# Interface variants of a minibinder against an actinomycete phosphoribosyltransferase

The starting design was a 94-residue minibinder that lay with two helices against a phosphoribosyltransferase from Actinomycetes. All structures and binding outcomes described here were computed, and none was measured.

Target sequence: MPETLAPTIPAPFAARTVERLSVPETSRRERVIHSLDGLEQPVRMADLTSAGQELWKKSNEEMELGPIDYLLGLDAGGIIPTLALAQAAGLPYKIAWKLHLPLEGMVQFSEPHARRTDVYAYGITRGSRVLIVDDEITTGETLANLTQRLRGAGAIPLGAVCLVEDKRHAGRHRLAGLGLPLTSLHSIQADR

Starting binder: SNPYEAFTPEEREARKQTLRDDAAEIPGDIPKNFPENVEIFRQNMRAQDPGMSEAELARLVREFAEGLAAQTARVYKRYMQDLADEYQEILAAE

Modelled complex:
Amino acid sequence: MPETLAPTIPAPFAARTVERLSVPETSRRERVIHSLDGLEQPVRMADLTSAGQELWKKSNEEMELGPIDYLLGLDAGGIIPTLALAQAAGLPYKIAWKLHLPLEGMVQFSEPHARRTDVYAYGITRGSRVLIVDDEITTGETLANLTQRLRGAGAIPLGAVCLVEDKRHAGRHRLAGLGLPLTSLHSIQADR
Amino acid sequence: SNPYEAFTPEEREARKQTLRDDAAEIPGDIPKNFPENVEIFRQNMRAQDPGMSEAELARLVREFAEGLAAQTARVYKRYMQDLADEYQEILAAE
Repeated sequence: MPETLAPTIPAPFAARTVERLSVPETSRRERVIHSLDGLEQPVRMADLTSAGQELWKKSNEEMELGPIDYLLGLDAGGIIPTLALAQAAGLPYKIAWKLHLPLEGMVQFSEPHARRTDVYAYGITRGSRVLIVDDEITTGETLANLTQRLRGAGAIPLGAVCLVEDKRHAGRHRLAGLGLPLTSLHSIQADR
Repeated sequence: SNPYEAFTPEEREARKQTLRDDAAEIPGDIPKNFPENVEIFRQNMRAQDPGMSEAELARLVREFAEGLAAQTARVYKRYMQDLADEYQEILAAE
């Protein structure tokens, strides 16, 4: 087979923090930015594909997942990693949107911090085995809320995966207390 | 390579203290059945199917509780090992 079908070597996933220039009174002043968010540079599909494959591989190494019915990504930061992971794993996906719609099987949860925003997942049924996907985990409060609501609906949250875990916060500790495993592609330990 | 080689001695010590504090907050007797979660699950399953027999409801609740306990045990075991591994990695950088 000729090598013309894979001409690009993917760049490693990278992330860092920046100070926001304009900050609503109740929002965090820091923002994590990363190589897949499309902010500083166009994102090559080879980089997205490679990150999805690495995240999927790491998820299987770190978690005993069993059968997965679908991925559940969070609006908006979770959409990109969900698509990458879905492609790598050969899994269908759903997205929890900030859209309140008259659809069946609704699970509603809140994002934390100074301004609460309601998020809605639809079509959630009893026995669904779900892997949760987001771009960044800090305190873990959003995923903790979602996990509790999924369990209440009879779904089975198998774990969570993310691109960036900010270990300056105790998100992993909070999720471990709820029995939710977490795999991250990249960790932030300090401002480095 | 060892990421803690780039830390100052003060940063390494602060991280070690965080790991010790985190380990102390997860006692070895963490509840395996999460009784509040199990009760909420039971109530919601009954609400979804009011005609379900008590035997069938009990089976669903038992399966839910057993699955949650097993997943929690695996998660805690792995998390405690991860804390210990990170602590050893910091020591290796010193």

Binder helix 1 ran from E11, paired with target R192, past target H173, which met binder D22, E25 and I26, and on to target Q148, G152, G154 and R126. Helix 2 returned across target R151 and the A176–P181 segment. Farther along it, binder R74 and R78 reached target E64 and E62, while binder Y79 rested against target R172, H173 and A176.

Each step mutated the best binder so far, termed the reference, and was judged against it.

## Helix 1 and the N-terminal loop

In step 1, D22Y was predicted to improve binding greatly. The aspartate had touched target H173, whereas the tyrosine lay against both H173 and A170. Either the added surface or the removal of a short, charged side chain, costly to strip of water, could account for the gain. This variant became the reference.

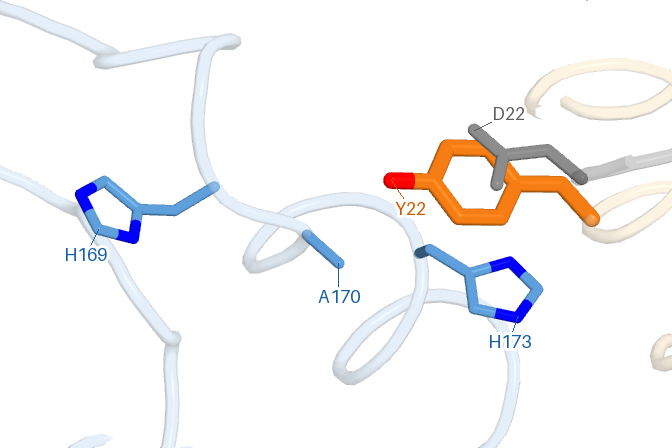
D22Y beside target H169, A170 and H173, with the old side chain in gray, the new one in orange and target residues in blue. Throughout, dashed lines are the polar contacts of just the one model drawn; some don't hold up in repeat predictions, and the text doesn't count them.

Step 2, N44G, left computed binding essentially unchanged. The asparagine had hydrogen-bonded to the backbone of target G152, which glycine only grazed. That bond apparently contributed little, or shifts elsewhere offset its loss. The mutation was not carried forward.

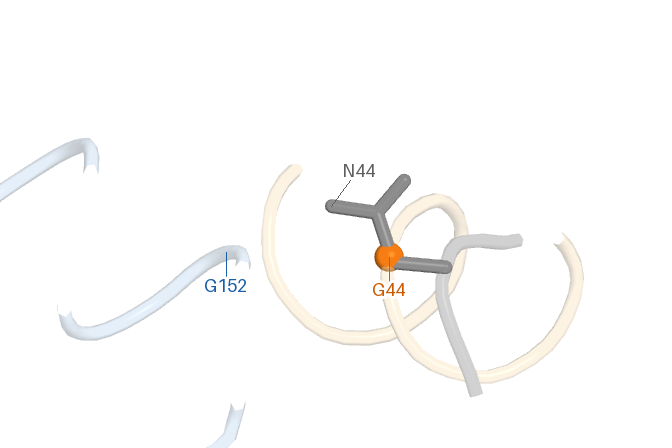
N44G next to target G152.

With E5L in step 3, predicted affinity rose. Neither side chain at this loop position held a steady contact with the target. Nearby, binder Y4 and F7 settled against target Q189, and binder R15 bonded to the backbone of target K167. The same contacts had appeared in step 2 without benefit, so they did not explain the gain. E5L joined D22Y in the reference.

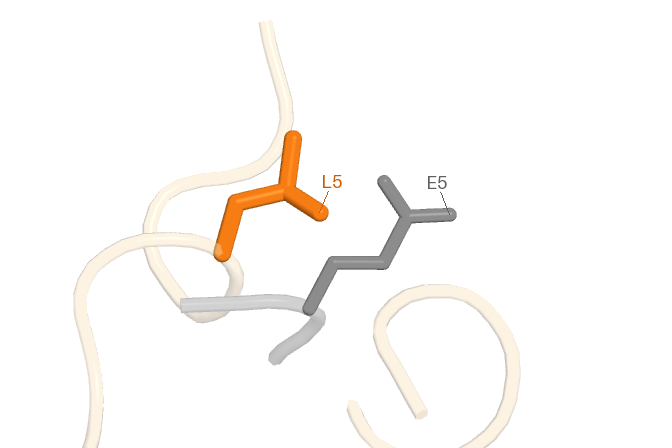
E5L, with no target residue near enough to be drawn.

Step 4 made the reversion Y22D, and predicted binding was much weaker. Position 22 kept target H173 but lost A170, mirroring step 1. Aspartate was thus disfavored here with or without E5L, and the reference retained tyrosine.

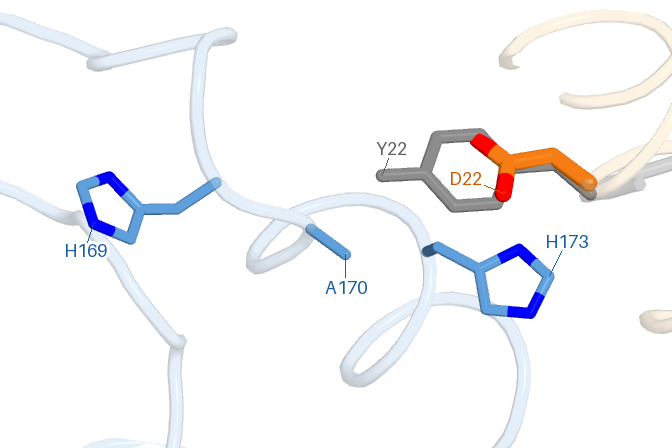
Y22D with target H169, A170 and H173.

## Contacts around target R151 and R172–P181

In step 5, Y79R was predicted to impair binding severely. On helix 2, the tyrosine had covered target R172, H173 and A176 and hydrogen-bonded to H173. Arginine reached the same residues, but lacked that bond and placed a positive charge beside R172. Repulsion and the missing bond probably both contributed, and Y79 was kept.

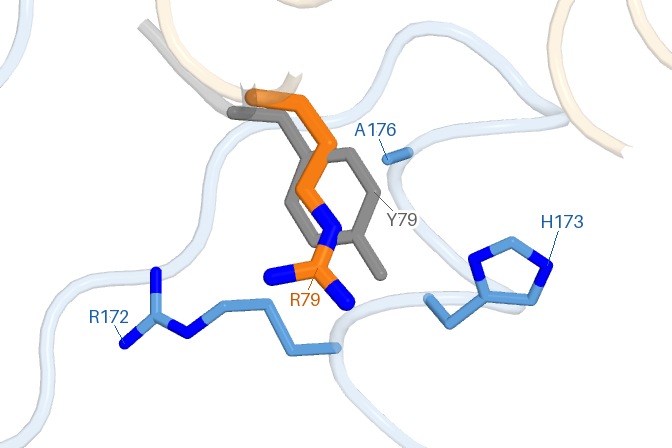
Y79R against target R172, H173 and A176.

Computed binding went down with N33L in step 6. This helix 1 asparagine had bonded to the backbone of target G177 and leaned on L178, while leucine made no lasting contact. Exposed backbone offers polar groups that a hydrocarbon side chain cannot satisfy, which may explain the preference. The reference was unchanged.

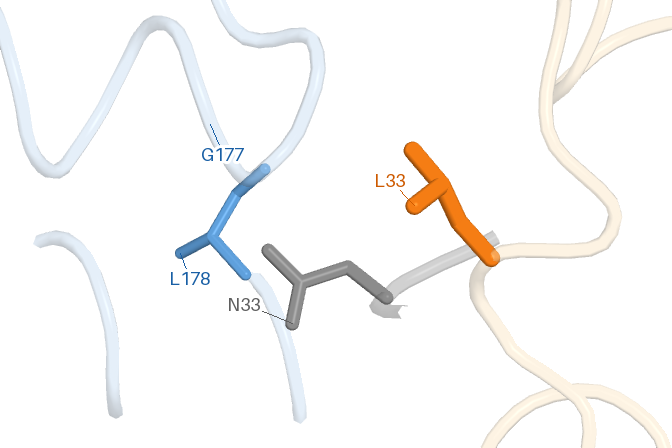
N33L near target G177 and L178.

Step 7 combined N37D and Q71N, and predicted affinity fell. On helix 1, D37 lost the asparagine's hydrogen bond to target Q148. On helix 2, Q71 had bridged the backbones of target P157 and G179 while touching L158 and P181; asparagine, one methylene shorter, kept only the G179 bond. Either mutation could have caused the decline, and neither was retained.

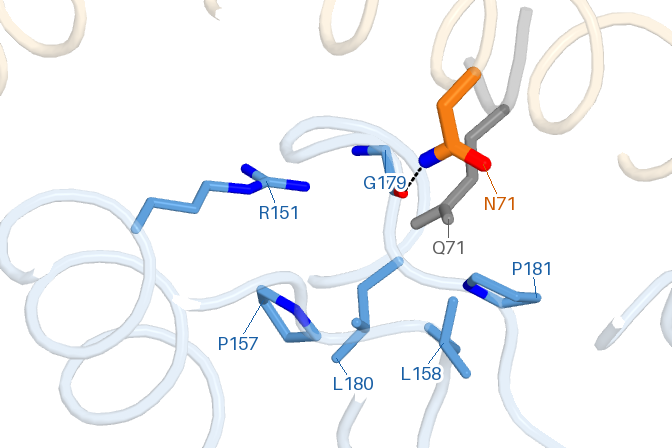
Q71N among target R151, P157, L158, G179, L180 and P181.

After L68R in step 8, predicted binding was far weaker. The helix 2 leucine had only brushed target R151 and L178. Arginine pressed against R151, bringing like charges together, and repulsion plausibly outweighed the closer fit. Binder I26 and N33 also lost contacts with the target. The reference kept L68.

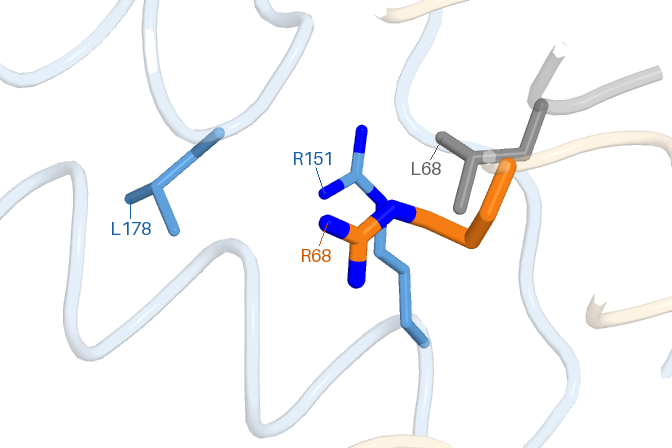
L68R beside target R151 and L178.

Step 9 introduced T72H, which was predicted to impair binding. Both side chains sat against target G179 from helix 2, so the local contact offered no explanation. Farther away, binder Y4 and F7 left target Q189, and binder E11 lost its salt bridge to target R192. The bulkier ring may have shifted how the binder was seated. T72 remained.

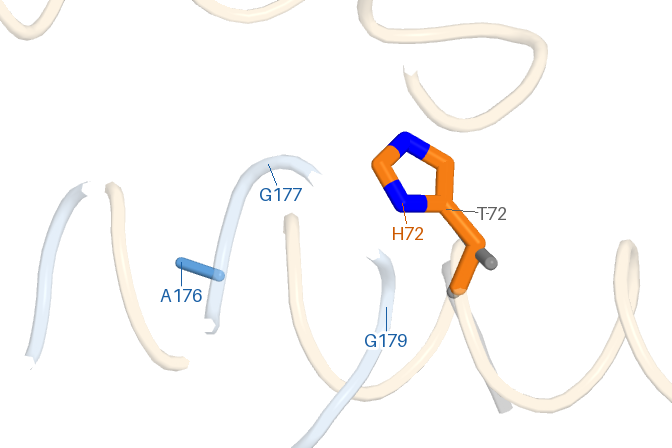
T72H with target A176, G177 and G179.

Predicted affinity held about level with E25R in step 10. The helix 1 glutamate had hydrogen-bonded to target H173, and arginine lay against that residue instead. Tolerance of a charge reversal suggested that this position made no strict demand on charge. The reference stayed as it was.

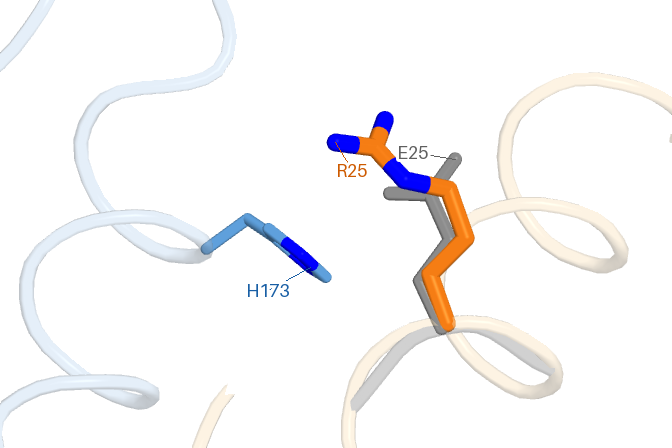
E25R next to target H173.

In step 11, V75T and Y79S together sent computed binding sharply down. Binder V75 had nestled among target A176, G179, L180 and P181; threonine lost L180 but added a hydrogen bond to the G179 backbone. Serine at binder position 79 gave up target R172 and H173 and scarcely reached A176. Removal of the ring was the larger structural change, although the two effects were not separated. Both mutations were discarded.

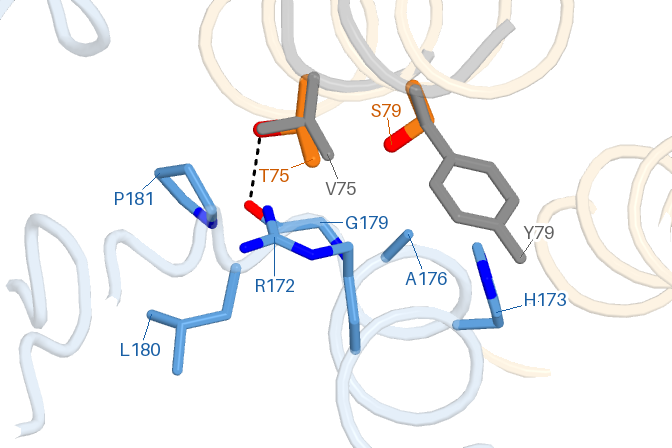
V75T and Y79S facing target R172, H173, A176, G179, L180 and P181.

## The target-facing side of helix 1

Step 12 paired D29E with N44G, and predicted binding was stronger. Binder position 29 stayed at the fringe of target G177, and G44 again gave up the bond to target G152. The new contacts lay elsewhere: binder I30 met target G177, and binder N37 both touched and hydrogen-bonded to target R151, perhaps through a small resettling of the helix. N44G alone had been neutral in an earlier reference, but D29E was not tested alone, so the gain could be assigned only to the pair. Both entered the reference.

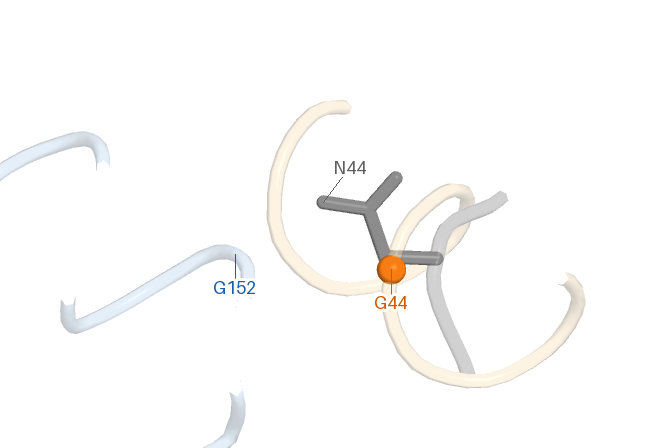
N44G alongside target G152.

Y22Q, in step 13, made no appreciable difference to computed binding. Glutamine kept target H173 and lost A170, as aspartate had, yet without the penalty. This suggested that the effects in steps 1 and 4 owed more to aspartate's charge or short reach than to the tyrosine's contact with A170. The reference retained Y22.

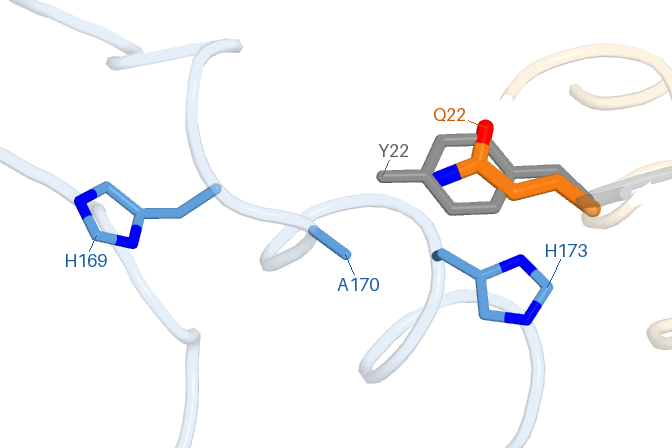
Y22Q near target H169, A170 and H173.

In step 14, Y22R left predicted affinity about the same. Arginine spanned target A170 and H173 as tyrosine had. The site therefore appeared to accept aromatic, neutral polar and positively charged side chains, all longer than aspartate and none acidic. The mutation was not adopted.

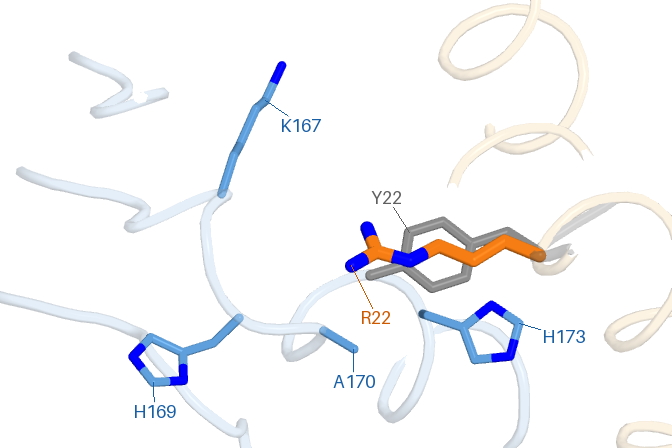
Y22R with target K167, H169, A170 and H173.

## Helix 2 near target R172 and E62

Step 15 combined E29N and Y79W, and computed binding went down. Binder position 29 remained marginal to the interface. Tryptophan covered target R172, H173 and A176 but lacked the tyrosine's hydrogen bond to H173, and binder I26 and I30 drew away from target A176 and G177, respectively. Every replacement of Y79 had lost that bond, consistent with a role for it, although E29N could also have contributed here. Neither mutation was kept.

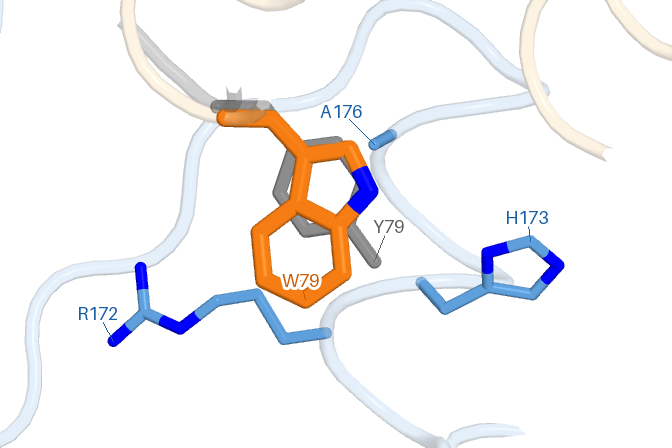
Y79W against target R172, H173 and A176.

With R78Q in step 16, predicted binding was roughly unchanged. The arginine had formed a salt bridge with target E62, whereas glutamine had no persistent partner. Surface salt bridges often yield little net energy because water solvates the separated charges well, and that may have applied here. R78 stayed in the reference.

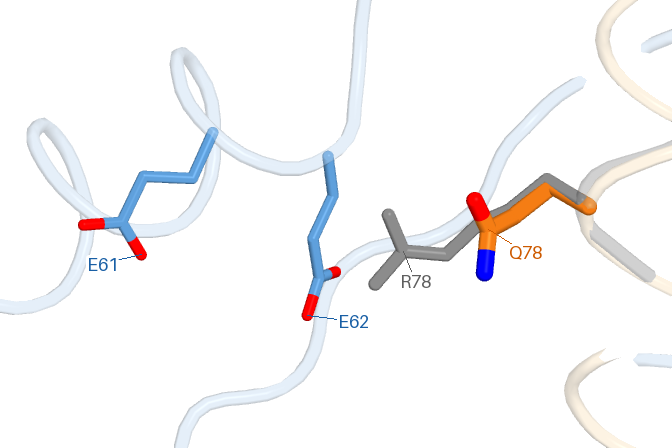
R78Q beside target E61 and E62.

## The whole interface

The best design overall was the reference from step 12, carrying E5L, D22Y, D29E and N44G. Its predicted binding was far stronger than that of the starting design, and its interface was modelled with confidence.

Final binder: SNPYLAFTPEEREARKQTLRDYAAEIPGEIPKNFPENVEIFRQGMRAQDPGMSEAELARLVREFAEGLAAQTARVYKRYMQDLADEYQEILAAE

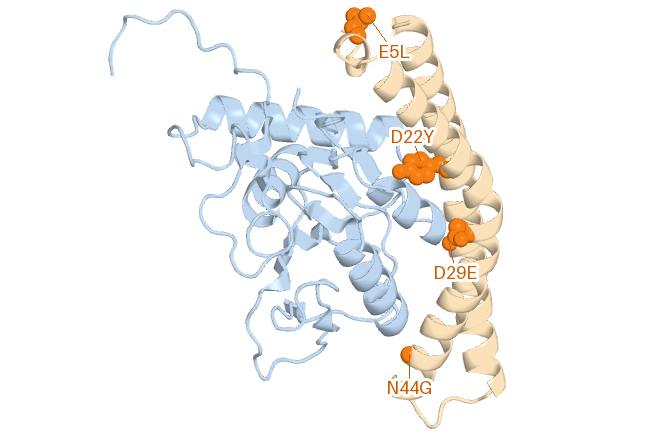
The final complex, with the target in pale blue, the binder in pale orange and side chains that differ from the start as orange spheres.

The predictions favored a binder that covers target R172–P181 and supplies polar partners to the exposed backbone there. Tyrosine was preferred at binder position 79, where it combined ring contact with a hydrogen bond to target H173, and asparagine at 33, where it bonded to target G177. Compact threonine was favored over histidine at 72. Paired mutations gave less direct support for valine at 75, the reach of glutamine at 71 and a neutral amide at 37. Position 22 accepted tyrosine, glutamine or arginine, and positions 25, 44 and 78 tolerated the substitutions tried. Binder L5 and the E29/G44 pair were also favored, despite making little direct contact.

The predictions argued most strongly against aspartate at binder position 22, arginine at 68 or 79 beside target R151 or R172, and the combination of threonine at 75 with a small serine at 79.